# Antibody Fv edits against an Entamoeba histolytica vacuolar protein sorting protein

Target sequence: MNDTPHQFIPIIKIISQSQKYQDDDIVKLCENYGKVGRIKALPQQENHYYISFETVEYAHAAFYGLKENKDLIVCRP

Starting Fv: VH: EVQLVESGGGLVQPGGSLRLSCAASGFTLSKYSMHWVRQAPGKGLEWVAYISTRLGSTSYADSVKGRFTISADTSKNTAYLQMNSLRAEDTAVYYCARDKGWIDYGATDNDDYWGQGTLVTVSS VL: DIQMTQSPSSLSASVGDRVTITCRASQSTIFDLAWYQQKPGKAPKLLIYSDTTLQSGVPSRFSGSRSGTDFTLTISSLQPEDFATYYCQQEFYPGIVTFGQGTKVEIK

Backbone model:
Amino acid sequence: MNDTPHQFIPIIKIISQSQKYQDDDIVKLCENYGKVGRIKALPQQENHYYISFETVEYAHAAFYGLKENKDLIVCRP
Amino acid sequence: EVQLVESGGGLVQPGGSLRLSCAASGFTLSKYSMHWVRQAPGKGLEWVAYISTRLGSTSYADSVKGRFTISADTSKNTAYLQMNSLRAEDTAVYYCARDKGWIDYGATDNDDYWGQGTLVTVSS
Amino acid sequence: DIQMTQSPSSLSASVGDRVTITCRASQSTIFDLAWYQQKPGKAPKLLIYSDTTLQSGVPSRFSGSRSGTDFTLTISSLQPEDFATYYCQQEFYPGIVTFGQGTKVEIK
Repeated sequence: MNDTPHQFIPIIKIISQSQKYQDDDIVKLCENYGKVGRIKALPQQENHYYISFETVEYAHAAFYGLKENKDLIVCRP
Repeated sequence: EVQLVESGGGLVQPGGSLRLSCAASGFTLSKYSMHWVRQAPGKGLEWVAYISTRLGSTSYADSVKGRFTISADTSKNTAYLQMNSLRAEDTAVYYCARDKGWIDYGATDNDDYWGQGTLVTVSS
Repeated sequence: DIQMTQSPSSLSASVGDRVTITCRASQSTIFDLAWYQQKPGKAPKLLIYSDTTLQSGVPSRFSGSRSGTDFTLTISSLQPEDFATYYCQQEFYPGIVTFGQGTKVEIK
């Protein structure tokens, strides 16, 4: 089939280094790069978010764009 | 008490259309995501469609893409599945279910809830 | 797309037996695997989410485990009310869902 071990996916991980960001703020920052599908904020991992986008292209743009925000750490999941 | 109640099932001819409803009570639909899952007689569970009511995003199983549309009317606290171009293989009990495992922004819990199911029979 | 291969398709066991059901994902998953129980004529009921976490109200004889892409549901001591069909379920992307084909557990 067409699956590969390193196939791109439409999900990024964000760690907020600022206590002033609420979940909605993270969504708004991500929406500048494309339509957000869903946010996952785990209660046991404060300030950690998984953000899904409608397309891989949106996630890719958000990954590189948000890396410039010094209040955030942006990772691949 | 949380309840999901499906309605709108019935007998329909191939090529026909049907709209299923999933009336929610005990929680605010606009804060949760919803699925439709179907089960053909004697067969396993098959996921059909998803909607995030907060974000407006949807997704569909390949077997129903282009024929089915999931939607929600938050003013009526109800989700819908519009089924067009029905085929015999669409015959199943259709369940609506509240999404689990992901906490949407503004949600208060992630408990699992399913409706009782509504039967759709597609037969000439 | 992730394929879920569930085994066995059916099994027979006696009350008190340890029962093990497996699902294998076709690739490493990023998001949780869940286990559901379904009795005839009823909607499915969530047992386990996030690979290993018991849903509230589920008896402790149920447990889940993961090794790589292999996921296991275990019933440590089968009870008469555990006669049912069991499904694994995964979500690769939020809103893209796949169920295993199911395992029917029959009491001998």

The site comprised target strands bearing Ile11, Gly37 to Lys40, Leu42 and Tyr50, neighbouring loops, and helical residues Asp23, Asp24, Val27 and Glu31. Initially, heavy-chain Trp102 lay against the strands, heavy-chain Asp99 and Asp104 paired with target Arg38, and light-chain Asp32 paired with target Lys40. Numbering is sequential along each chain. All structures and binding outcomes were computed, not measured. Each mutant was compared with its parent, the best design at that point.

## 1. Light-chain I30F and P94F

With light-chain I30F and P94F, predicted binding held about steady, and the parent was retained. Phe30 reached target Ile9, Ile11, Tyr50 and Pro77, while Phe94 met target Lys35, Gly37, Phe53 and Glu54. The pose shifted, and the added packing brought no evident benefit.

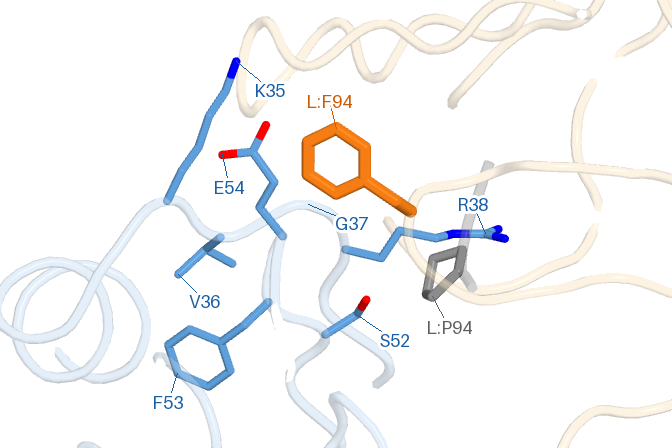
Light-chain P94F near target Lys35, Gly37 and Phe53, with the old side chain gray, the new orange and target residues blue. These views use one predicted model apiece and draw its polar contacts as dashes; the text follows the consensus of the predictions, so the two can differ.

## 2. Heavy-chain Y50E and L55W

Calculations indicated that heavy-chain Y50E and L55W disfavored complex formation. Heavy-chain Tyr50 had grazed target Gly37 and Arg38, and Leu55 had rested against target Val36. The mutant could not be placed reliably, leaving the cause unresolved.

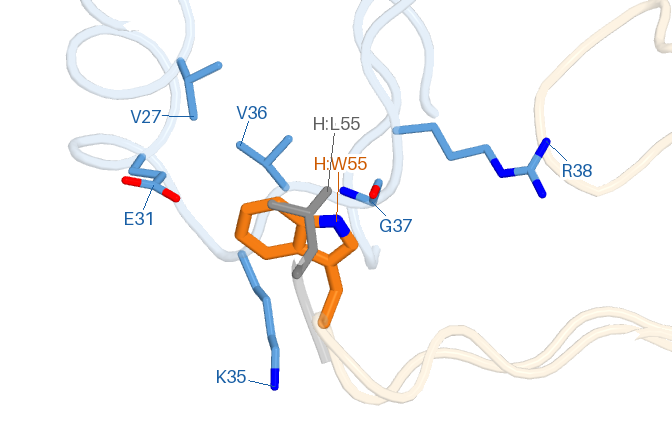
Heavy-chain L55W near target Val27, Glu31 and Val36.

## 3. Heavy-chain I103R and Y105I

Heavy-chain I103R and Y105I tightened the predicted hold and were carried forward. Both original residues had only brushed the target. Arg103 formed a salt bridge with target Asp24 and a backbone hydrogen bond with target Ile39. Ile105 settled against target Val27, Val36 and Ile39 and bonded backbone to backbone with target Gly37. Together they probably fastened the loop along the strand while matching nearby acidic and hydrophobic patches.

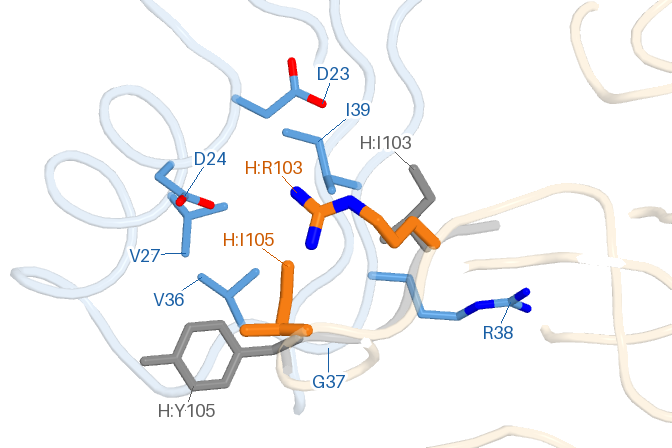
Heavy-chain I103R and Y105I near target Asp24, Val27, Gly37 and Ile39.

## 4. Heavy-chain Y50Q and R103L

Introducing heavy-chain Y50Q and R103L gave looser predicted binding. No dependable pose emerged. Leucine could not have kept the salt bridge to target Asp24, and glutamine may have missed the tyrosine's hydrogen bond to target Arg38.

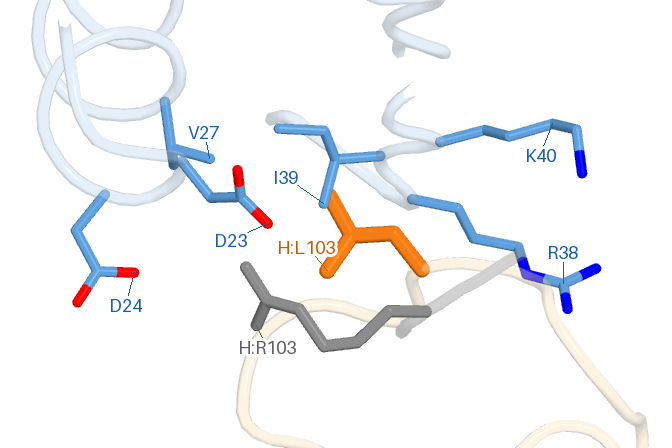
Heavy-chain R103L, overlaid on the parent's pose, near target Asp24 and Ile39.

## 5. Heavy-chain D104N and I105Y

Heavy-chain D104N and I105Y were calculated to disfavor association. Neutral Asn104 lost the salt bridge to target Arg38. Tyr105 lay against target Asp24 and Val27 without the backbone bond to target Gly37. Heavy-chain Arg103 also lost its salt bridge, perhaps crowded by the ring.

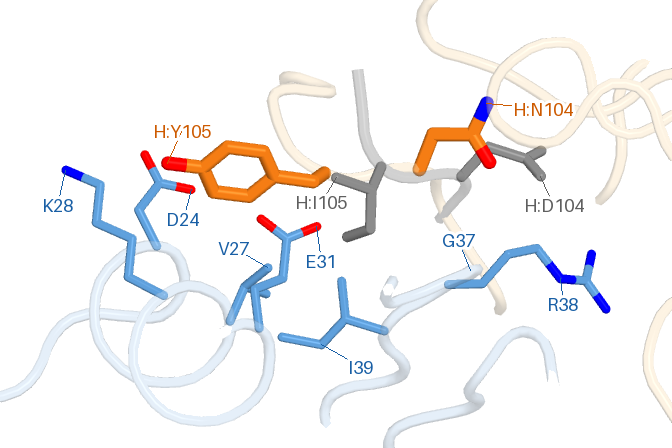
Heavy-chain D104N and I105Y near target Asp24, Val27 and Arg38.

## 6. Heavy-chain Y50F and light-chain F31I

Heavy-chain Y50F and light-chain F31I left the predicted hold much tighter, and this mutant became the parent. Light-chain residue 31 moved from target Ile11 to Lys40, Leu42 and Tyr50, whose nonpolar surfaces plausibly suited isoleucine. Heavy-chain Phe50, lacking the hydroxyl, gave up a hydrogen bond to target Arg38. Neither edit's contribution was isolated.

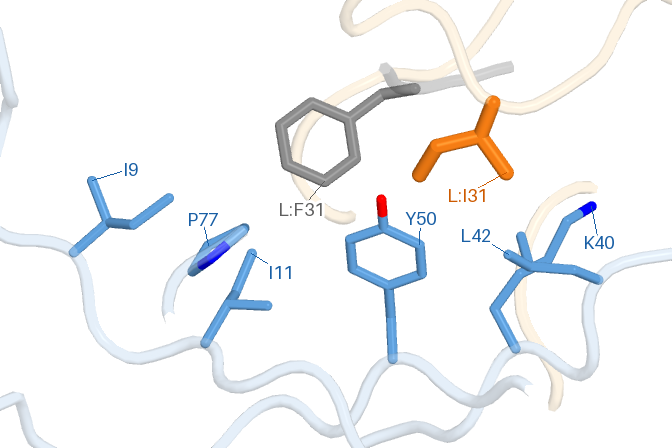
Light-chain F31I near target Ile11, Lys40, Leu42 and Tyr50.

## 7. Heavy-chain S33N and G101R

With heavy-chain S33N and G101R, modelled binding was far looser. Asn33 gained a hydrogen bond to target Arg38, but Arg101 lost glycine's backbone bond to target Lys40, and the pose shifted. The loop may have had little room for a side chain there.

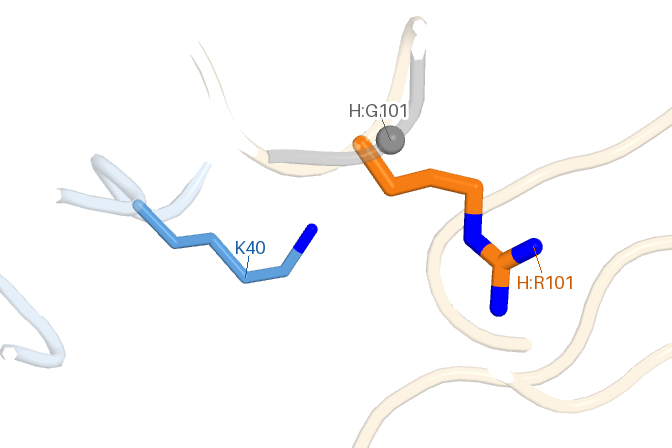
Heavy-chain G101R near target Lys40.

## 8. Heavy-chain W102Q and R103Y, light-chain I31Y and D32Q

Calculations indicated that heavy-chain W102Q and R103Y with light-chain I31Y and D32Q strongly disfavored the complex. No reliable structure was obtained. Likely costs were tryptophan's broad packing across the strands and the charges that had paired with target Asp24 and Lys40.

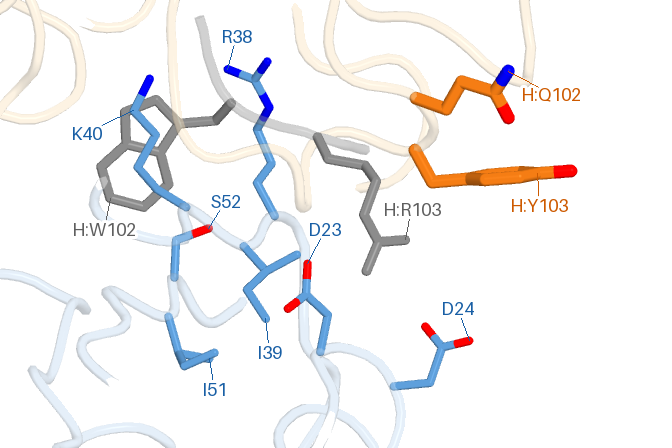
Heavy-chain W102Q and R103Y, overlaid on the parent's pose, near target Asp24, Arg38 and Lys40.

## 9. Light-chain I31L and G95A

Light-chain I31L and G95A loosened the predicted hold. Leu31 contacted target Ile11 instead of Lys40, Leu42 and Tyr50, suggesting that branching mattered as well as hydrophobicity. Ala95, like glycine, only skimmed target Arg38. The pose shifted, and heavy-chain Arg54 lost its salt bridge to target Glu31.

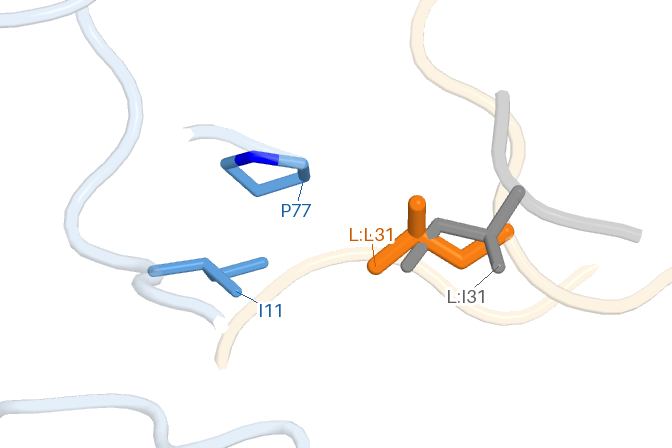
Light-chain I31L near target Ile11 and Pro77.

## 10. Heavy-chain R103I and I105Y, light-chain I31F and P94T

Introducing heavy-chain R103I and I105Y with light-chain I31F and P94T weakened predicted binding. Ile103 and Tyr105 kept their backbone bonds to the strand, but the salt bridge to target Asp24 disappeared. Phe31 only grazed target Lys40 and Leu42, and Thr94 left target Ile11. Backbone pairing alone apparently could not sustain the earlier gains.

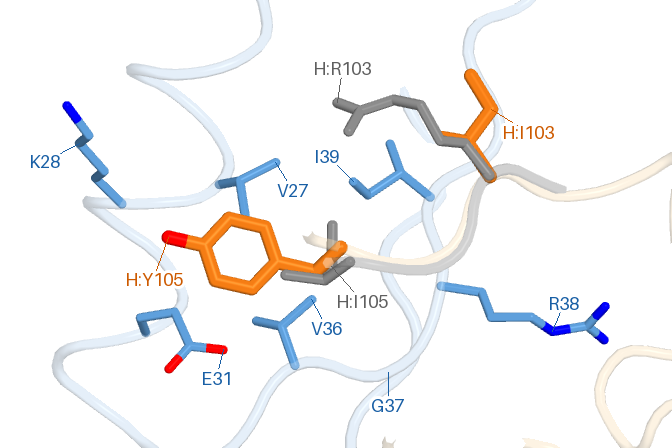
Heavy-chain R103I and I105Y near target Val27, Glu31 and Ile39.

## 11. Heavy-chain D99E and D104E, light-chain S50T and P94E

Heavy-chain D99E and D104E with light-chain S50T and P94E were computed to disfavor complex formation. Glu99 kept its salt bridge to target Arg38 but Glu104 did not, suggesting that length mattered at 104. Light-chain Thr50 gained contacts with target Lys40 and Gln44, whereas Glu94 left target Ile11. Heavy-chain Gly101, Trp102 and Ile105 lost backbone hydrogen bonds.

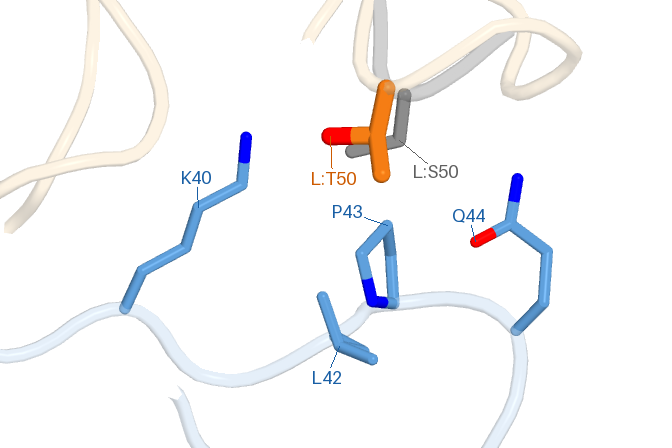
Light-chain S50T near target Lys40, Pro43 and Gln44.

## 12. Heavy-chain D99E and D104Y, light-chain D32N and T52A

Heavy-chain D99E and D104Y with light-chain D32N and T52A left the modelled hold far looser. In a different pose, Glu99 bridged target Arg38 and Lys40, but this apparently could not replace the salt bridges lost at heavy-chain 104 and light-chain 32. Light-chain residue 52 made no stable contact before or after.

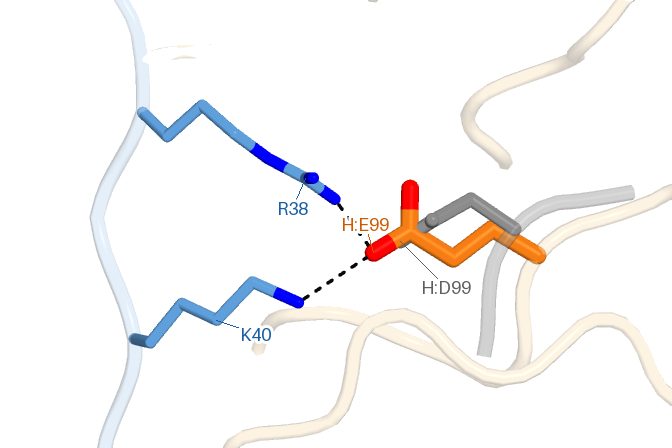
Heavy-chain D99E near target Arg38 and Lys40.

## 13. Heavy-chain R103K, light-chain I31V, D32E and Y93E

With heavy-chain R103K and light-chain I31V, D32E and Y93E, predicted binding was looser. Lys103 lost the salt bridge to target Asp24 despite its charge. In the light chain, the smaller Val31 lost stable contact, Glu93 no longer covered target Pro10, and Glu32 still paired with target Lys40. Reduced reach may explain the result.

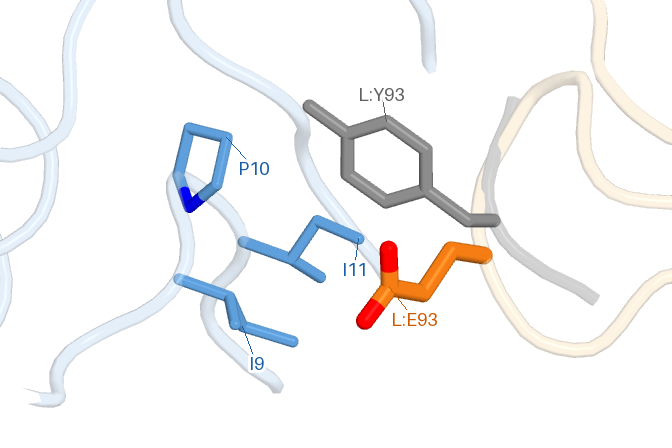
Light-chain Y93E near target Ile9, Pro10 and Ile11.

## 14. Heavy-chain S33D and G101Q, light-chain I31G and G95W

Calculations indicated that heavy-chain S33D and G101Q with light-chain I31G and G95W strongly disfavored association. Asp33 paired with target Arg38, and Trp95 added packing. However, Gln101 lost the backbone bond to target Lys40, and Gly31 bonded to that lysine but lacked isoleucine's packing. These losses and a shifted pose probably outweighed the gains.

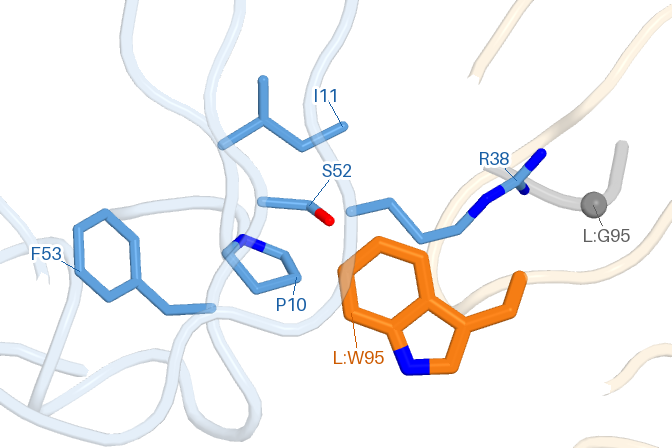
Light-chain G95W near target Ile11, Arg38 and Ser52.

## 15. Heavy-chain G101A and D104T

Heavy-chain G101A and D104T made the predicted hold much looser. Both positions disengaged as the pose shifted, removing the backbone bond to target Lys40 and a salt bridge to target Arg38. Even a methyl group at 101 may have disturbed the loop, although the lost charge could also have been responsible.

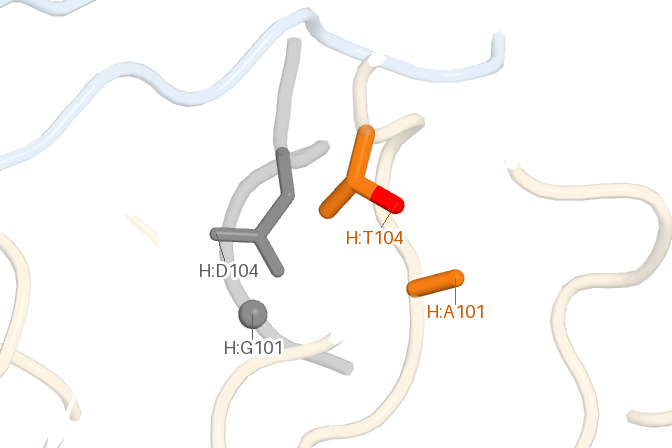
Heavy-chain G101A and D104T, with no target residue near enough to draw.

## 16. Heavy-chain S52N, L55M and K100H, light-chain P94D

Introducing heavy-chain S52N, L55M and K100H with light-chain P94D tightened predicted binding, and all were retained. Met55 kept leucine's contacts with target Lys35, Gly37 and Glu54. Asn52 and Asp94 only brushed target Arg38, and His100 made no lasting contact. Light-chain Tyr93 gained a backbone bond to target Arg38, while heavy-chain Arg54 lost its salt bridge to target Glu31. These contacts did not clearly explain the gain.

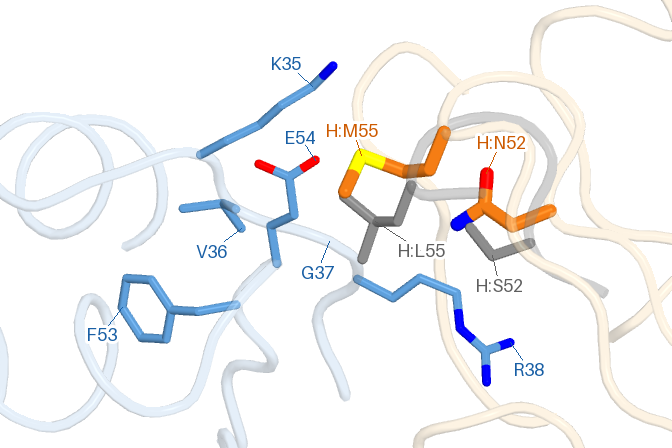
Heavy-chain S52N and L55M near target Lys35, Gly37, Arg38 and Glu54.

## The resulting design and the target's preferences

Mutant 16 was the best design, with a confidently modelled interface and far better predicted binding than the start. It carried heavy-chain Y50F, S52N, L55M, K100H, I103R and Y105I, and light-chain F31I and P94D.

Final Fv: VH: EVQLVESGGGLVQPGGSLRLSCAASGFTLSKYSMHWVRQAPGKGLEWVAFINTRMGSTSYADSVKGRFTISADTSKNTAYLQMNSLRAEDTAVYYCARDHGWRDIGATDNDDYWGQGTLVTVSS VL: DIQMTQSPSSLSASVGDRVTITCRASQSTIIDLAWYQQKPGKAPKLLIYSDTTLQSGVPSRFSGSRSGTDFTLTISSLQPEDFATYYCQQEFYDGIVTFGQGTKVEIK

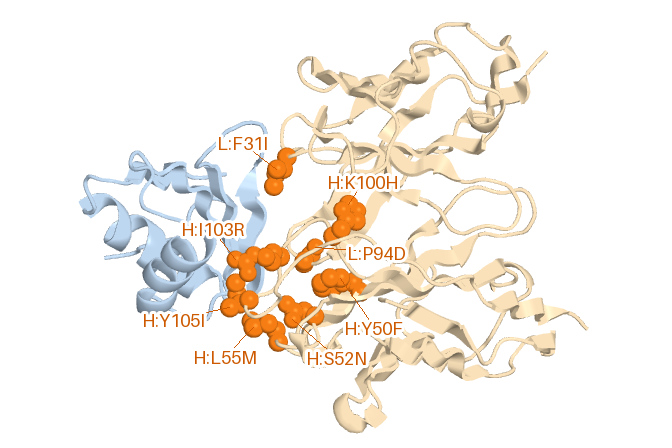
The final complex, with the target pale blue, the binder pale orange and changed side chains as orange spheres.

The predictions favored acidic residues around the target's basic strand: heavy-chain Asp99 and Asp104 and light-chain Glu91 at target Arg38, and light-chain Asp32 at target Lys40. In the central heavy-chain loop, they favored glycine at 101, a broad aromatic tryptophan at 102, arginine at 103 reaching target Asp23 and Asp24, and isoleucine at 105 against target Val27 and Val36. Light-chain Ile31 supplied compact hydrophobic packing against target Lys40 and Tyr50, while light-chain Tyr93 covered target Ile9 to Ile11.

Because edits were always combined, individual preferences remained inferences. The predictions argued against adding a side chain at heavy-chain 101 and against replacing heavy-chain Arg103, heavy-chain Asp104 or light-chain Ile31, even with close chemical relatives.